Designing a minibinder against the phage DNA packaging protein Nu1

Our target was the phage DNA packaging protein Nu1, from Campylobacter.

The target sequence: MQVSTKELSNALGLTDRRVQELESEGIIRKLERNKWDLTACIDDYISYKIKLATQSFELSEARAKKELADAELKELRLAKEKGEVIAIDRLEKDLSDIAAAVSNKLYSLPNKLKRSIDLSDDVENAINNEVESILNELKDTKIYKDFS

The starting minibinder: SDSDETKKQLKEVMEKFRDLAEEYKKTGYIDKKKYDRLMLELQLTIALAILKLLFSVFALHYYEKGDRKKAKFYVRLVTIVNIFLKAVRAFFN

Folding the sequences together gives this model.
Amino acid sequence: MQVSTKELSNALGLTDRRVQELESEGIIRKLERNKWDLTACIDDYISYKIKLATQSFELSEARAKKELADAELKELRLAKEKGEVIAIDRLEKDLSDIAAAVSNKLYSLPNKLKRSIDLSDDVENAINNEVESILNELKDTKIYKDFS
Amino acid sequence: SDSDETKKQLKEVMEKFRDLAEEYKKTGYIDKKKYDRLMLELQLTIALAILKLLFSVFALHYYEKGDRKKAKFYVRLVTIVNIFLKAVRAFFN
């Protein structure tokens, strides 16, 4: 249905000036001077108004999510600066360092003792069994896997 | 046996570290005071377990050599270390 500019502005509840502005912005299109497709222009104008409302809501939601994330990061940073918490990587490193240091000392122990005293086979076997027991308790890989 | 008790004590400390890891999964942090306390318990338990092993080795060595005076001396040191292991367990539990 073809209508005049005045008929279109009346149908949309706008001024003739506002209808011409919407055309210059590319939101609605005229067929020729003072001729408009009424149905197409109504559809285009409604889609434009829905897009504006949707964009405004999306910006508000994004801002709220960012503000919550920023507050959480600030609280964590303050706790770290006060030295009230330990990072999980430090726990993993410290346990690994202890296990490595103990392993190095205990695996060398039978050979070092043999240089100073004459070990019987029974005593050497007892040493090896106790060394393996201590190291097995320190090398629980489930703890290390859960952190990595 | 006596070595079985030391193994159990070390295992108990390692289980406390597993519990600390479970707290991290819930809270996203590790409490520094709990961490420092558990680390101290671990270090003391390991140090005493190693001393016990060394004194036990020397006690067995001198016993096999027939030097009963030195063997008795190192058995006394093992006994003292066992008292300290029990004290560590009691203090941290």

Every structure and outcome here came from a model's prediction, not from an experiment.

The first design swapped the binder's L to V at position 53, and the predicted verdict was reduced binding. From the second helix, L53 had rested against the target's E130. Valine may have been too short to fill that space, but the model could not place this binder with confidence.

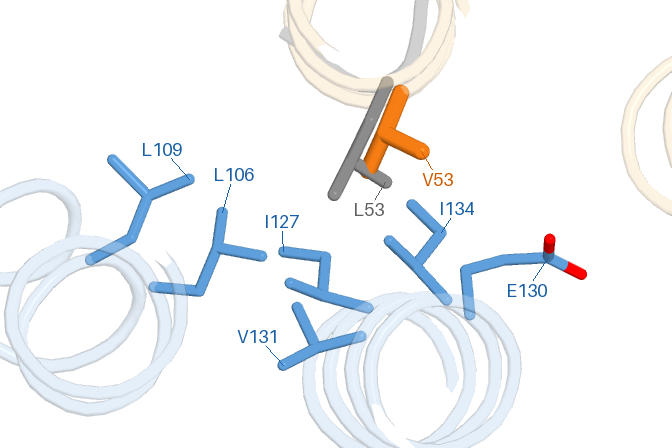
L to V at position 53, with the old side chain gray, the new one orange, and target residues including L109 and E130 blue. Each close-up shows one of several predicted models, with close polar atoms joined by dashes; the text counts only contacts that most of the models share.

With M to S at position 14 and I to V at position 46, affinity was expected to decrease. The original residues, on the binder's first and second helices, both touched the target's L138. No reliable pose emerged, though shrinking both plausibly stripped hydrophobic cover from that leucine. Neither swap could be blamed alone.

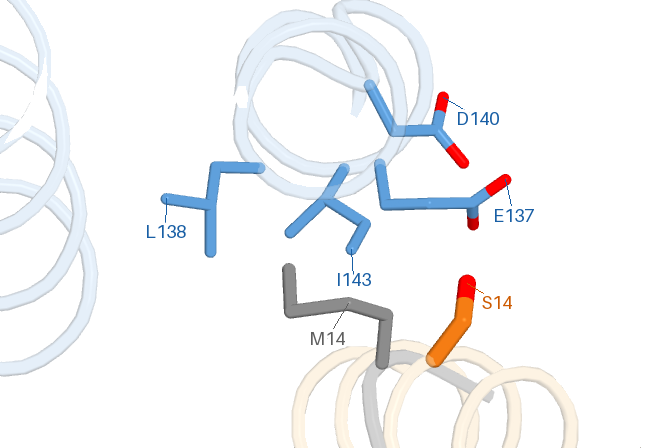
M to S at position 14, laid onto the earlier pose near target E137, L138, D140 and I143.

When K to E at position 32 was introduced, we saw looser predicted binding. The binder's K32 had made a backbone hydrogen bond with the target's E84 and lain along E84, V85 and I86. The new arrangement was uncertain, but glutamate could well have repelled E84.

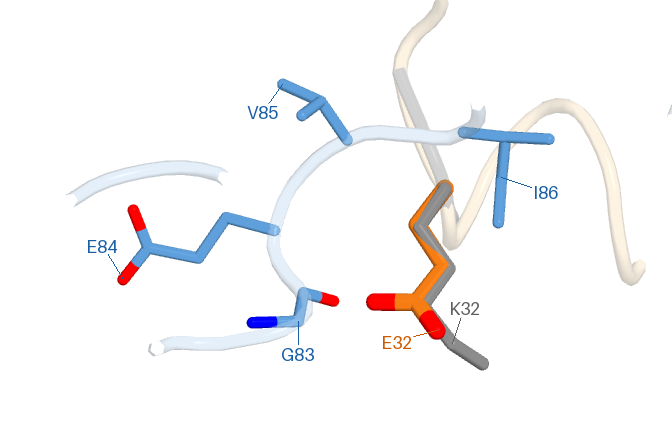
K to E at position 32, laid onto the earlier pose beside target E84, V85 and I86.

The next design combined K to R at position 7 with E to K at position 22, and the prediction placed it above the baseline, our best design so far. On the binder's first helix, K7 had touched the target's S133, whereas arginine formed a salt bridge with E137. The binder's E22 had sat near the target's like-charged D146, which lysine only grazed. Either the new bridge or the relief of repulsion could have helped, and both swaps were kept.

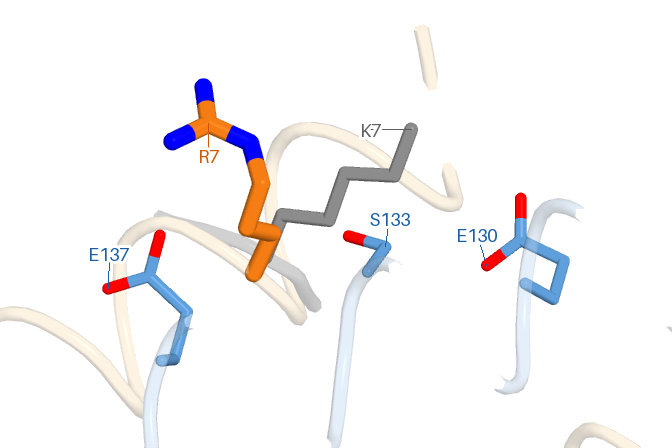
K to R at position 7, with target E130, S133 and E137.

Then came a binder carrying K to R at position 11, which outperformed the baseline in modelled binding. Lysine had already leaned on the target's E137. Arginine kept that contact and added a salt bridge, perhaps because its broad charged tip reached the carboxylate more easily. This became the baseline.

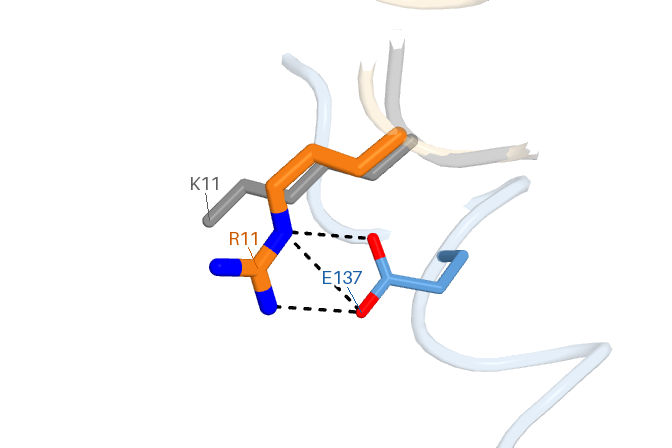
K to R at position 11, with target E137.

For E to L at position 15 with Y to I at position 24, the computed verdict was roughly unchanged binding. The binder's E15 had no consistent partner, and leucine merely brushed the target's I143. Isoleucine kept tyrosine's contact with the target's I88 and added L91, but the binder's I30 lost both, and its K32 slipped off the target's V85. Gains and losses may have cancelled, and the baseline stood.

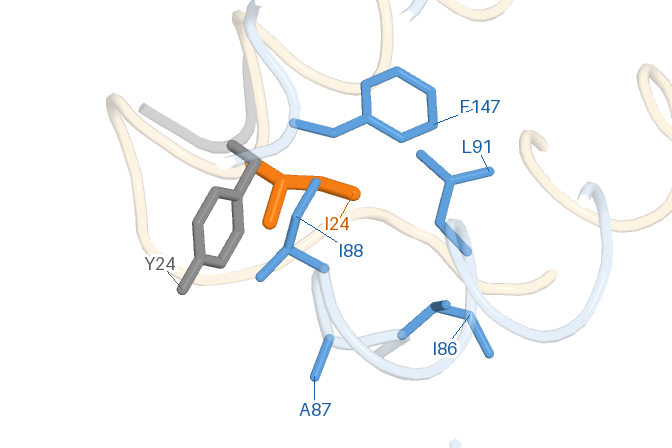
Y to I at position 24, with target I88, L91 and F147.

In the event of V to Y at position 57, affinity was predicted to fall sharply. Valine, on the binder's second helix, had nestled against the target's I127. A large aromatic ring probably did not fit there, although the model found no convincing pose to confirm it.

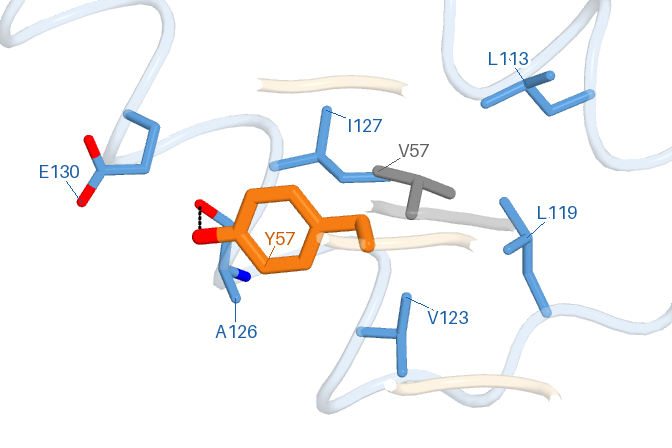
V to Y at position 57, with target L113, V123 and I127.

Introducing Q to H at position 43 gave tighter predicted binding. Glutamine, also on the second helix, had scarcely reached the target's I98, while histidine settled against it. Nearby, the binder's M39 gained contacts with the target's D94 and L95. The flat ring may have suited this hydrophobic patch better than a flexible amide, and it was carried forward.

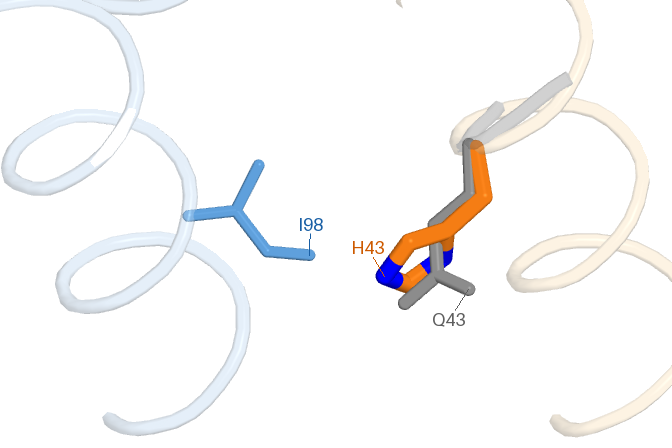
Q to H at position 43, with target I98.

A design with L to W at position 10 and A to F at position 49 was computed to lie far below the baseline. The binder's L10 had touched the target's I134, E137 and L138. Tryptophan lost E137, the binder's R7 and R11 stopped packing against it too, and its R18 left the target's I143. Position 49 made no lasting target contact either way. Added bulk at either site may have displaced the first helix.

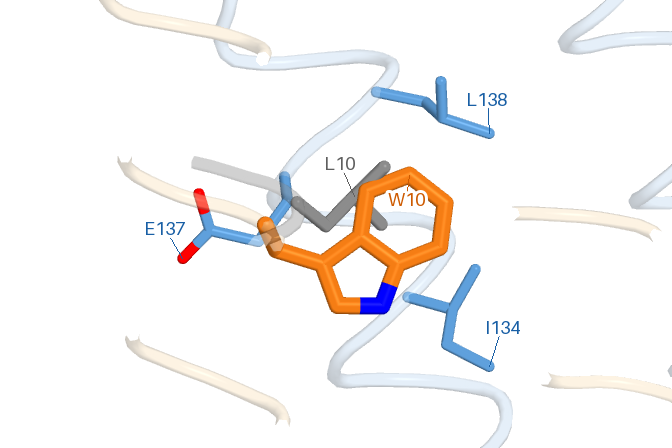
L to W at position 10, with target I134, E137 and L138.

The binder carrying L to A at position 40 about matched the baseline in predicted binding. Neither side chain at this second-helix site engaged the target consistently, which probably explained the tolerance. Elsewhere, the binder's M14 gained the target's I143, while its F58 lost the target's L113. The swap was not kept.

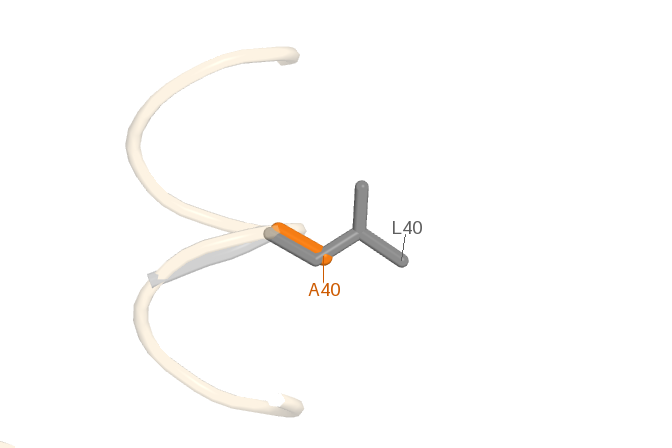
L to A at position 40, with no target residue close enough to draw.

On L to D at position 10 with I to V at position 30, the predicted verdict was greatly reduced binding. The binder's L10 had covered the target's I134 and L138. Its I30, on a short strand, had paired backbones with the target's I86 and touched I86, I88 and L91. Burying a charge or trimming the strand's packing could each have been costly, but there was no dependable pose to inspect.

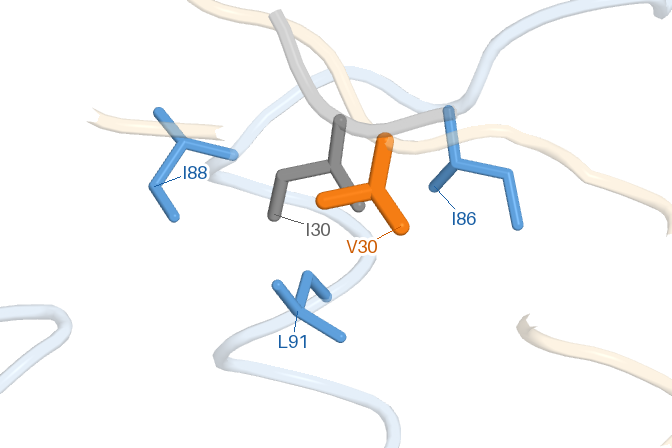
I to V at position 30, with target I86, I88 and L91.

With L to M at position 42, affinity was expected to decrease. Leucine, on the second helix, had only skimmed the target's L95, I98 and L138, and methionine pressed more closely on the first two. The binder's M14 and K25 also gained contacts, while its F58 lost the target's L113, a loss tolerated earlier. The contacts did not explain this result.

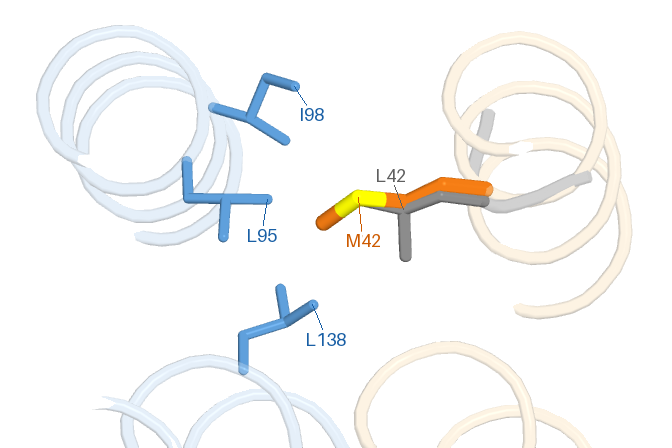
L to M at position 42, with target L95, I98 and L138.

When H to P at position 43 and V to A at position 57 were introduced, modelled binding loosened. Proline gave up most of histidine's contact with the target's I98, and the binder's M39 lost the target's L95, amid other shifts. Alanine still reached the target's I127. Proline tends to disrupt helices, making it the likelier culprit, though it was not tested alone.

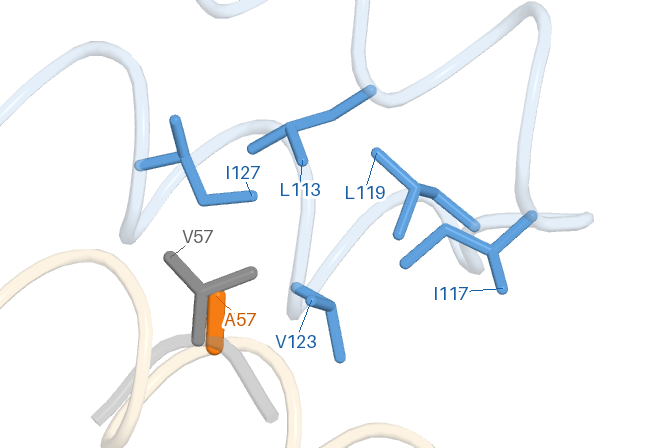
V to A at position 57, with target L113, V123 and I127.

For Y to F at position 24 with H to K at position 61, the prediction placed the design far below the baseline. Phenylalanine still met the target's I88, and lysine still met its I117. The binder's K32 gained the target's G83, and F58 again lost its contact with the target's L113. Such modest changes left the large drop unexplained.

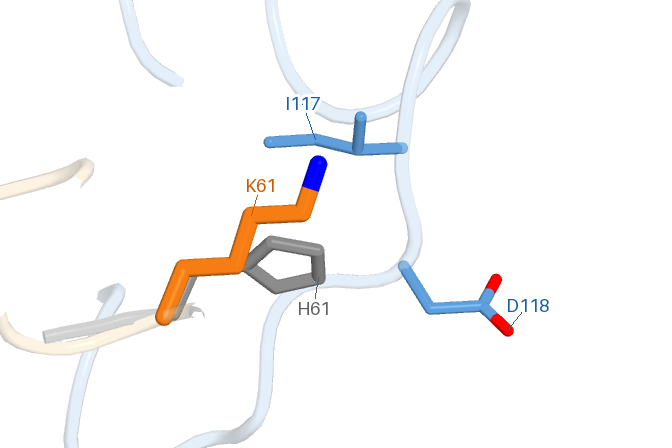
H to K at position 61, with target I117 and D118.

Then came a binder carrying D to P at position 31 and V to A at position 57, which outperformed the baseline in predicted binding. Aspartate had grazed the target's E84, and proline grazed V85 as well, while alanine retained the target's I127. The binder's G28 gained a backbone hydrogen bond with the target's I88, and its Y29 gained packing and a hydrogen bond with the target's K80, although the binder's Y24, I30 and M39 each lost a contact. Proline may have stiffened the strand in a useful shape, but neither swap was isolated. Both were kept.

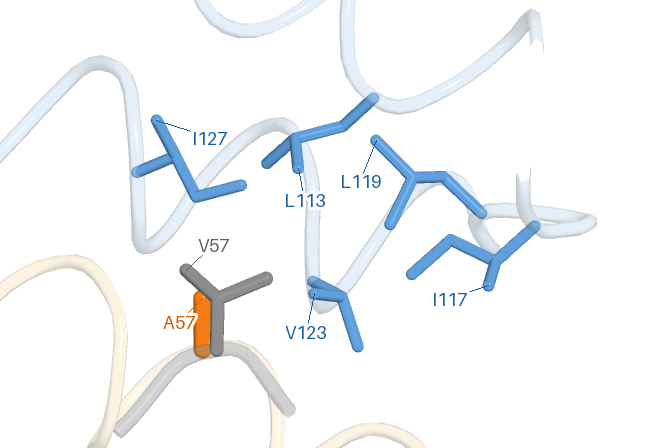
V to A at position 57, with target I117, V123 and I127.

That design was the best overall, and it was predicted to bind far better than the start. It carried R7, R11, K22, P31, H43 and A57.

Its sequence: SDSDETRKQLREVMEKFRDLAKEYKKTGYIPKKKYDRLMLELHLTIALAILKLLFSAFALHYYEKGDRKKAKFYVRLVTIVNIFLKAVRAFFN

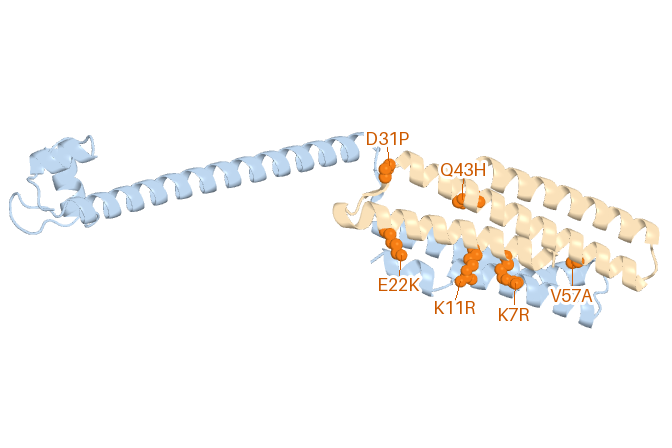
The final complex, with the target pale blue, the binder pale orange, and side chains changed from the start as orange spheres.

So what did this target want? The predictions favored positive charge on the binder's first helix, facing the target's acidic E137, D140 and D146: arginine at 11, and arginine at 7 together with lysine at 22. They favored keeping the binder's hydrophobic L10, M14 and I46 around the target's L138, along with leucine at 53, histidine at 43 against the target's I98, and a small residue at 57 against its I127. They also favored backbone pairing from the binder's G28, I30 and K32 to the target's I88, I86 and E84, with proline at 31 alongside.

The predictions argued against glutamate at 32, methionine at 42, valine at 53 and especially tyrosine at 57. Paired swaps also cast suspicion on bulk or charge at 10, smaller residues at 14 and 46, proline at 43, and phenylalanine at 24 combined with lysine at 61.